# Editing a minibinder against a HicB-like antitoxin

The surface this binder covers on its target, a bacterial HicB-like antitoxin domain-containing protein, runs from an acidic loop across neighbouring strands to one face of a helix. The 94-residue minibinder meets it mainly with its first two helices. All structures and outcomes here are computed, and none comes from a binding measurement.

Target sequence: MRVATTHRYVVVLKPTVYEDEVGYTVNVPSLPGCISEGDTVEEALDNAKEAIEAYLLSLKDRGLPIPPSDEVVTSLEVALREE

Starting binder sequence: QEELEKKKKRLKKKLERLLNFIRGFNEAVFGYVEPDDPEFDEFIDAAYKVTSKSFPDLFKGFSNFSKEEIKKLLKDLIVKGNIDAIVDYILKKQ

In silico complex, binder last:
């Protein structure tokens, strides 16, 4: 088989401040402990993708089940006005 | 100097995040292997592979460290938990 299996995990992106430097962290709630960092949002997400791949390979190498893919999640912004 | 103190605080926070990662990874993937467990070296090898992807800027700061020295730092972080001493050691070697 030449088809790769796709896995989808929700990530939580947060800005972080180290004194006078700003960066980003990415948590993966479905993969315990899997947190990544980057100087930009793009970097942090790219690093998280690579970390997830390595994490899943470790699970597979130990014969453990891959956690089921997460559903697609999104955010909506709503403005509320006072009368 | 205030700049050195800021550098220590930043490194300390990154090491705290690294330690939290490694603890969660040990639980989820290895089932809490202890340092005297025969699988502990395998766990450290796997943790090295994953954390080098999670914290690439931190690992660039280990450019004067061999792979085996980095694995020893990971072991010391897990076993001793003395992050301040590890921060001082890392900055001294740079």
């Amino acid at each position: 088989m030449r088809v790769a299996t796709t896995h989808r995990y929700v990530v939580v992106l947060k800005p972080t401040v180290y004194e006078d430097e700003v960066g980003y962290t990415v948590n993966v709630p479905s993969l315990p402990g899997c947190i990544s960092e980057g100087d930009t949002v793009e970097e942090a997400l790219d690093n998280a993708k690579e970390a997830i791949e390595a994490y899943l390979l470790s699970l597979k190498d130990r014969g453990l089940p891959i956690p089921p893919s997460d559903e697609v999640v999104t955010s909506l912004e709503v403005a509320l006005r006072e009368e | 100097q205030e700049e050195l103190e800021k550098k220590k605080k930043r490194l300390k926070k990154k090491l705290e995040r690294l330690l939290n990662f490694i603890r969660g990874f040990n639980e989820a993937v290895f089932g809490y292997v202890e340092p005297d467990d025969p699988e502990f070296d395998e766990f450290i090898d796997a943790a090295y592979k994953v954390t080098s992807k999670s914290f690439p800027d931190l690992f660039k700061g280990f450019s004067n460290f061999s792979k085996e020295e980095i694995k020893k730092l990971l072991k010391d972080l897990i076993v001793k938990g003395n992050i301040d001493a590890i921060v001082d050691y890392i900055l001294k070697k740079q």

Every edit is to the binder. Each mutant is built on and compared with the current lead, the best design so far.

## F21M

Would F21M tighten or loosen the grip on the target? Tighten it, the prediction says, and this mutant becomes the current lead.

In helix 1, binder F21 lies against target G33, C34 and I35. Methionine keeps G33 and I35 but lets go of C34, while binder V50 loses touch with target Y55. A flexible hydrophobic chain may fit here more easily than a rigid ring, though the contacts alone do not explain the gain.

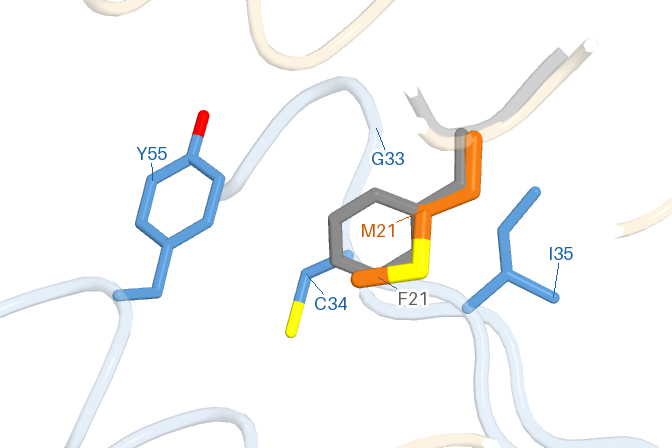
F21M, with the old side chain in gray, the new one in orange, and target G33, C34, I35 and Y55 in blue. Only one of the repeated predictions is pictured each time, with dashes for its possible hydrogen bonds; a bond that most other predictions lack is treated as absent in the text.

## R10T

At a best estimate, does R10T strengthen, weaken or preserve binding? Preserves it, by this computed estimate, so R10 stays.

In helix 1, binder R10 touches target Y18 and forms salt bridges with target D20 and E21. Threonine retains only the Y18 contact, which suggests that those charge pairs add little.

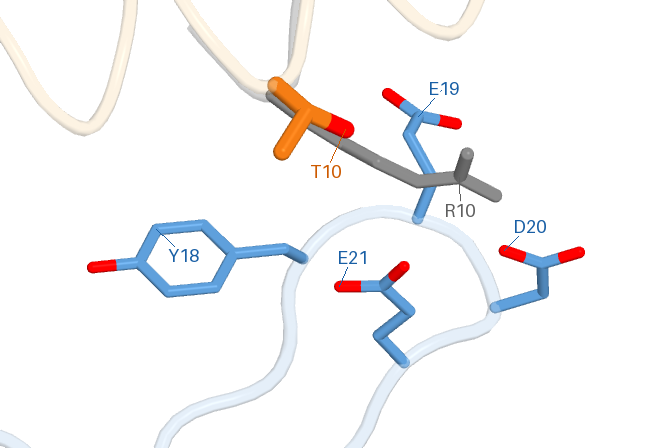
R10T beside target Y18, E19, D20 and E21.

## N20E/V50I/S54A

Quick check on N20E/V50I/S54A: gain, loss, or wash? A predicted gain, and all three edits join the current lead.

In helix 1, binder E20 reaches target I35, where asparagine had no lasting contact. In helix 2, the larger I50 adds target Y55 to its contact with target A54. Alanine at binder position 54 gives up serine's hydrogen bond to the target I35 backbone, but still sits against target S36 and bonds backbone to backbone with target E37.

Elsewhere, binder M21 loses target G33, and binder K53 loses target A51 and its salt bridge to target E50. Better hydrophobic packing may outweigh these losses, but no single edit can take the credit.

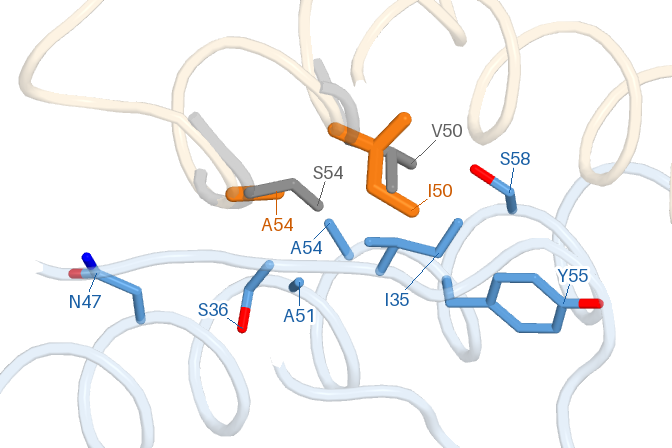
S54A and V50I with target I35, S36, A51, A54 and Y55.

## E20M/K53V/A54F

Would E20M/K53V/A54F tighten or loosen the grip? Loosen it greatly, in the model, and the current lead stands.

Beforehand, binder E20 touches target I35, binder K53 in helix 2 touches target E50, and binder A54 nestles against target S36 and E37. The mutant cannot be placed reliably on the target, so its contacts are unknown. Phenylalanine may be too bulky where the backbones meet, although the other edits could contribute.

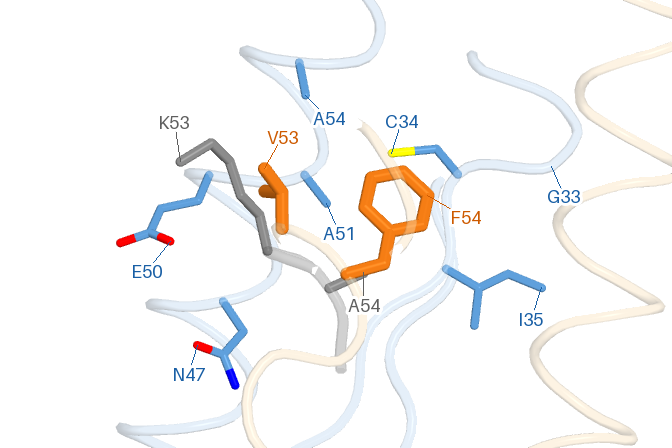
A54F and K53V near target I35, N47, E50 and A51.

## R17L/I22L/I44L

Is R17L/I22L/I44L likely to strengthen, weaken or preserve binding? Strengthen it, by this prediction, and all three edits are carried forward.

In helix 1, binder R17 rests on target T25 and I35, whereas leucine only grazes these and target Y18. Binder positions 22 and 44, in helices 1 and 2, make no lasting target contact before or after. They might improve the binder's own packing, but the interface offers no clear explanation.

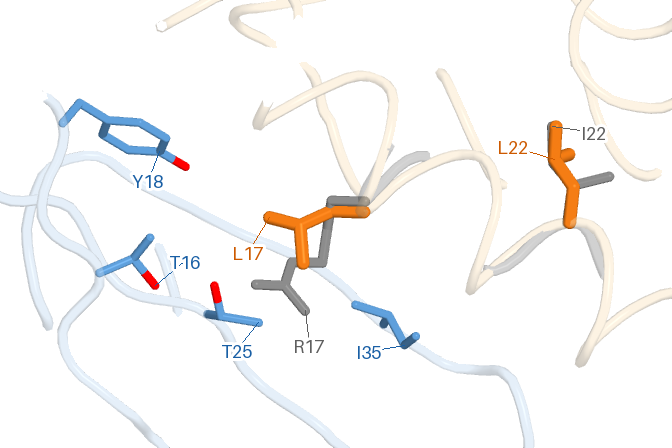
R17L and I22L with target T16, Y18, T25 and I35.

## I90V

Is I90V a gain, a loss, or a wash? A wash, as modelled, so it is not kept.

Binder position 90 lies in helix 5, and neither side chain engages the target. Trimming one carbon there seems to matter little.

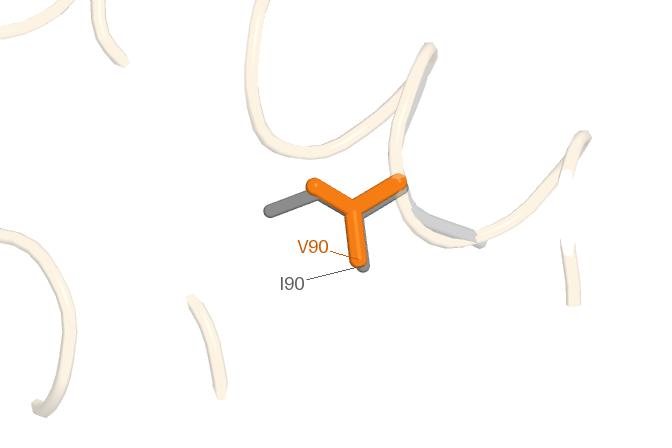
I90V, with no target residue near enough to draw.

## L17R/E42R/A54V

Would L17R/E42R/A54V tighten or loosen the hold on the target? It is predicted to loosen it sharply, and the edits are dropped.

In the current lead, binder L17 brushes the target strands, binder E42 in helix 2 pairs with target R62, and binder A54 lies close against target S36 and E37. No dependable bound arrangement emerges for the mutant. Arginine at position 42 could repel target R62, and branched valine could crowd the backbone hydrogen bond, but these effects cannot be separated.

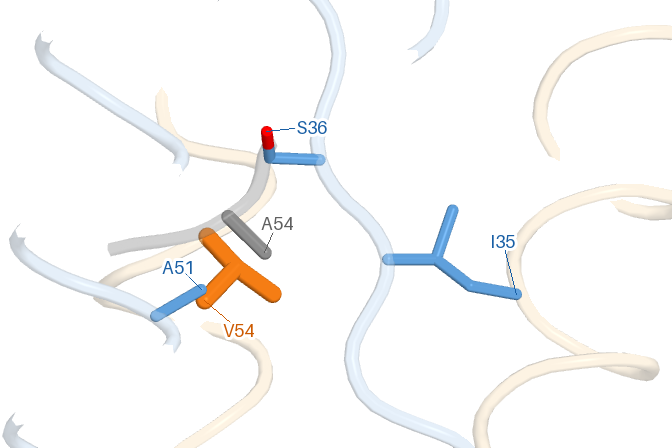
A54V beside target I35, S36 and A51.

## D57N

What is the best estimate for D57N: stronger, weaker or preserved binding? Preserved, by the computation, and D57 remains.

In helix 3, binder D57 sits near the like charges of target D39 and E43. Neutral asparagine hydrogen bonds to both, but binder K14 loses its packing and salt bridge with target E37. The two changes may cancel.

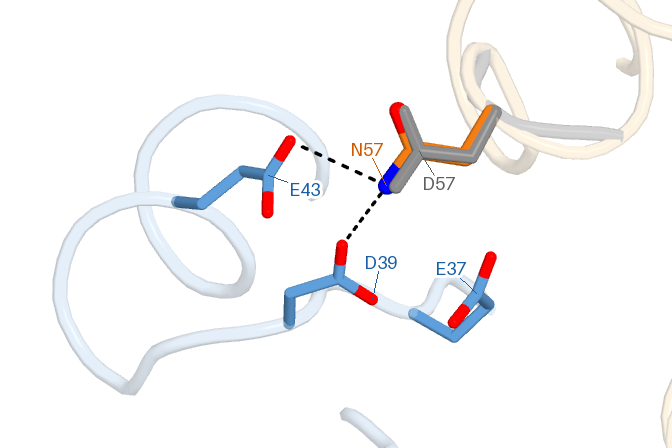
D57N with target E37, D39 and E43.

## K92A

Quick check on K92A: gain, loss, or wash? A predicted wash, leaving the current lead unchanged.

Neither lysine nor alanine at this helix 5 position holds a contact with the target, so the charge appears dispensable.

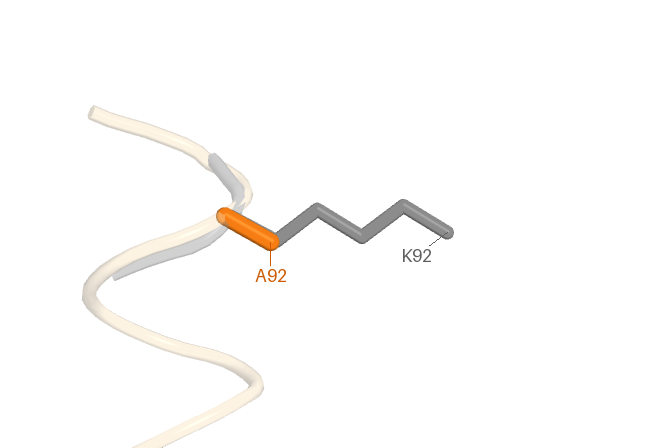
K92A, with no target residue within drawing range.

## V33K

Would V33K tighten or loosen the grip? Neither, the model suggests, and V33 is retained.

Binder V33 lies in a loop without a regular partner on the target. Lysine brings a positive charge near target R62, and salt bridges disappear between binder E39 and target R62 and between binder R10 and target E21. These changes look unfavorable, so the even result hints that the interface can spare those pairs.

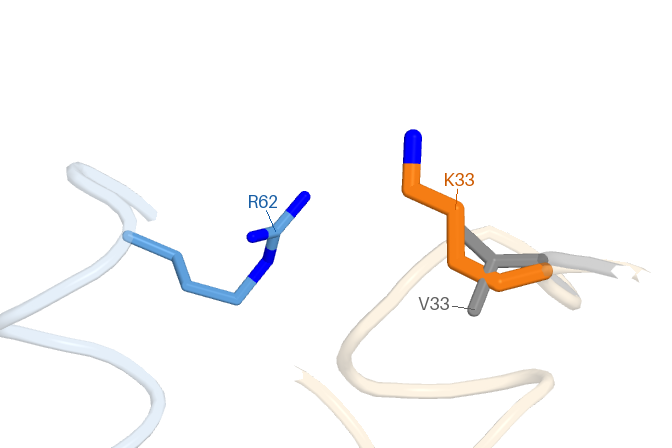
V33K near target R62.

## I50V/A54G/D57N

Should I50V/A54G/D57N strengthen, weaken or preserve binding? It is expected to preserve it, and none of the edits is adopted.

Binder V50 keeps target A54 and Y55 but loses target A51. Binder G54 loses target S36 while holding the backbone bond to target E37, and binder N57 trades charge repulsion for a hydrogen bond to target E43. Binder L17 and K53 gain contacts with target Y18 and A51 respectively, while binder K14 stops packing against target E37. In this company, a very small residue at position 54 is tolerated.

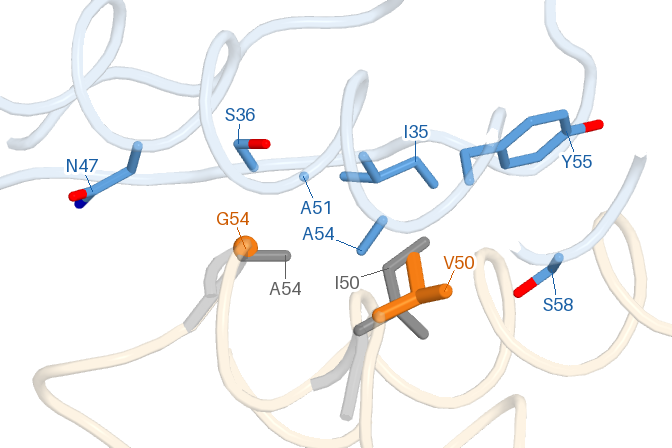
A54G and I50V with target I35, S36, A51, A54 and Y55.

## F30M

Does F30M come out as a gain, a loss, or a wash? A predicted loss, so F30 stays.

At the end of helix 1, binder F30 lies against target R62. Methionine also touches it and even adds a backbone hydrogen bond. A flat aromatic ring can interact favorably with arginine's charged group, which may be what methionine fails to replace.

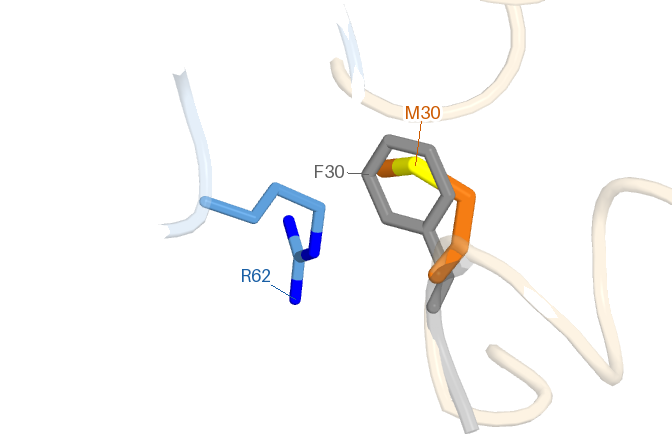
F30M beside target R62.

## E20D

Would E20D tighten or loosen the grip? Probably neither, as computed, and the current lead keeps E20.

Binder E20 leans on target I35, which the shorter aspartate hardly reaches. That contact therefore seems to contribute little by itself.

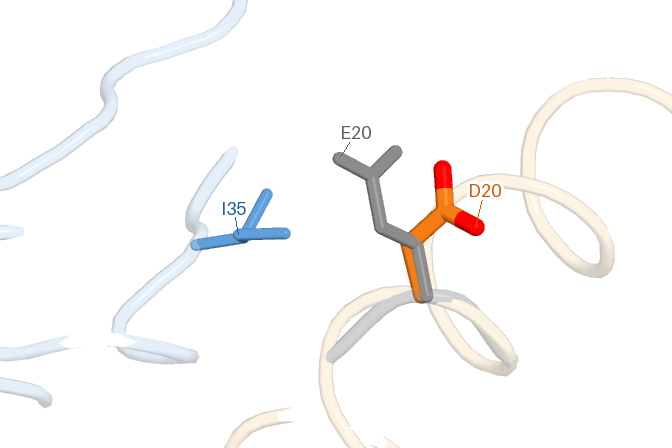
E20D next to target I35.

## L17H

At a best estimate, does L17H strengthen, weaken or preserve binding? Preserves it, by this prediction, so L17 remains.

Leucine only skims target Y18, T25 and I35, while histidine settles against target T16 and T25. Binder K13 also gains target T16, but binder I50 loses target A51. Closer contact at position 17 brings no evident net benefit.

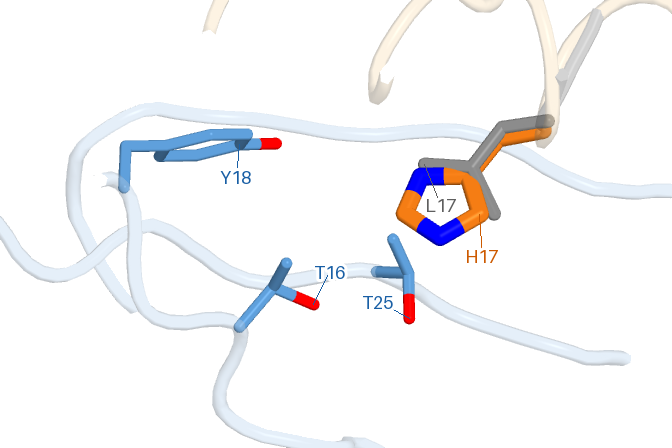
L17H with target T16, Y18 and T25.

## K6V/E42Q/A54L

Quick check on K6V/E42Q/A54L: gain, loss, or wash? A large predicted loss, and the mutant is set aside.

K6V, in helix 1, removes a salt bridge to target D20 and leaves a faint touch on target E19. E42Q reduces the salt bridge with target R62 to a glancing contact. Binder L54 touches target I35, S36 and A51, but the backbone bond to target E37 is gone. Binder K14, I50 and F55 also lose target Y18, A51 and I35 respectively. Leucine plausibly wedges the chains apart, though the lost charges may share the blame.

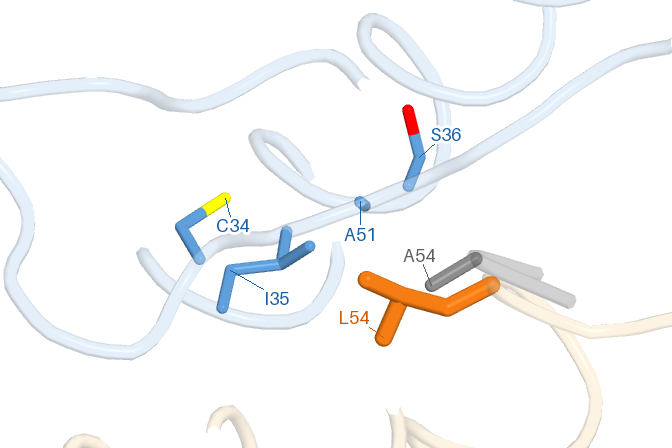
A54L among target C34, I35, S36 and A51.

## L17R/M21L/I50V

Would L17R/M21L/I50V tighten or loosen the grip? Neither, by the prediction, and the current lead holds.

Binder R17, like leucine, makes only light contacts, here with target T16, T25, I35 and E37. Binder L21 keeps methionine's contact with target I35. Binder V50 retains target A54 but loses target A51 and Y55. Together, these positions appear to allow some variation.

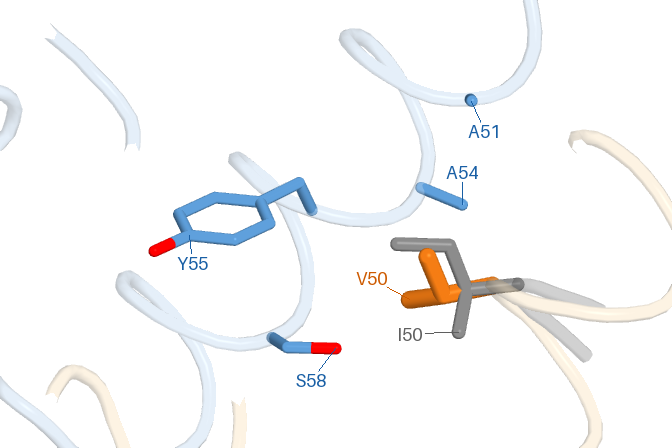
I50V facing target A51, A54, Y55 and S58.

## The design with R17L/N20E/F21M/I22L/I44L/V50I/S54A

The best design overall combines F21M, N20E/V50I/S54A and R17L/I22L/I44L. It is predicted to bind far better than the starting design, and its interface is modelled with confidence.

Final binder sequence: QEELEKKKKRLKKKLELLLEMLRGFNEAVFGYVEPDDPEFDEFLDAAYKITSKAFPDLFKGFSNFSKEEIKKLLKDLIVKGNIDAIVDYILKKQ

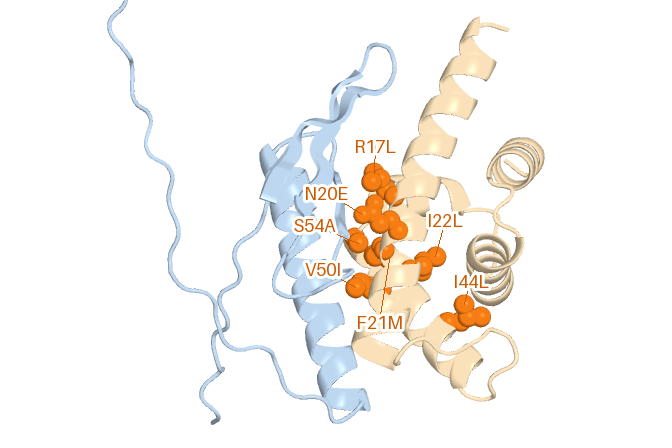
The whole final complex, with the target in pale blue, the binder in pale orange, and side chains that differ from the start as orange spheres.

The predictions favor a small residue at binder position 54, where the backbone bonds to target E37. Alanine, serine and glycine all keep that bond. Every mutant with valine, leucine or phenylalanine there fares far worse, although each carries other edits too.

They also favor hydrophobic cover for target I35 and the target helix. Methionine is preferred to phenylalanine at binder position 21, and isoleucine or valine serves at position 50. Binder F25 and V29 cover target Y55, and binder F55 covers target I35, though no edit tests these three.

Near target R62, the predictions prefer aromatic binder F30 to methionine. Keeping binder E42 acidic looks prudent, but it is only ever changed alongside position 54. Binder positions 10, 17, 20, 33, 57, 90 and 92 are more forgiving. By these predictions, the main things to avoid are bulk at position 54 and loss of the ring at position 30.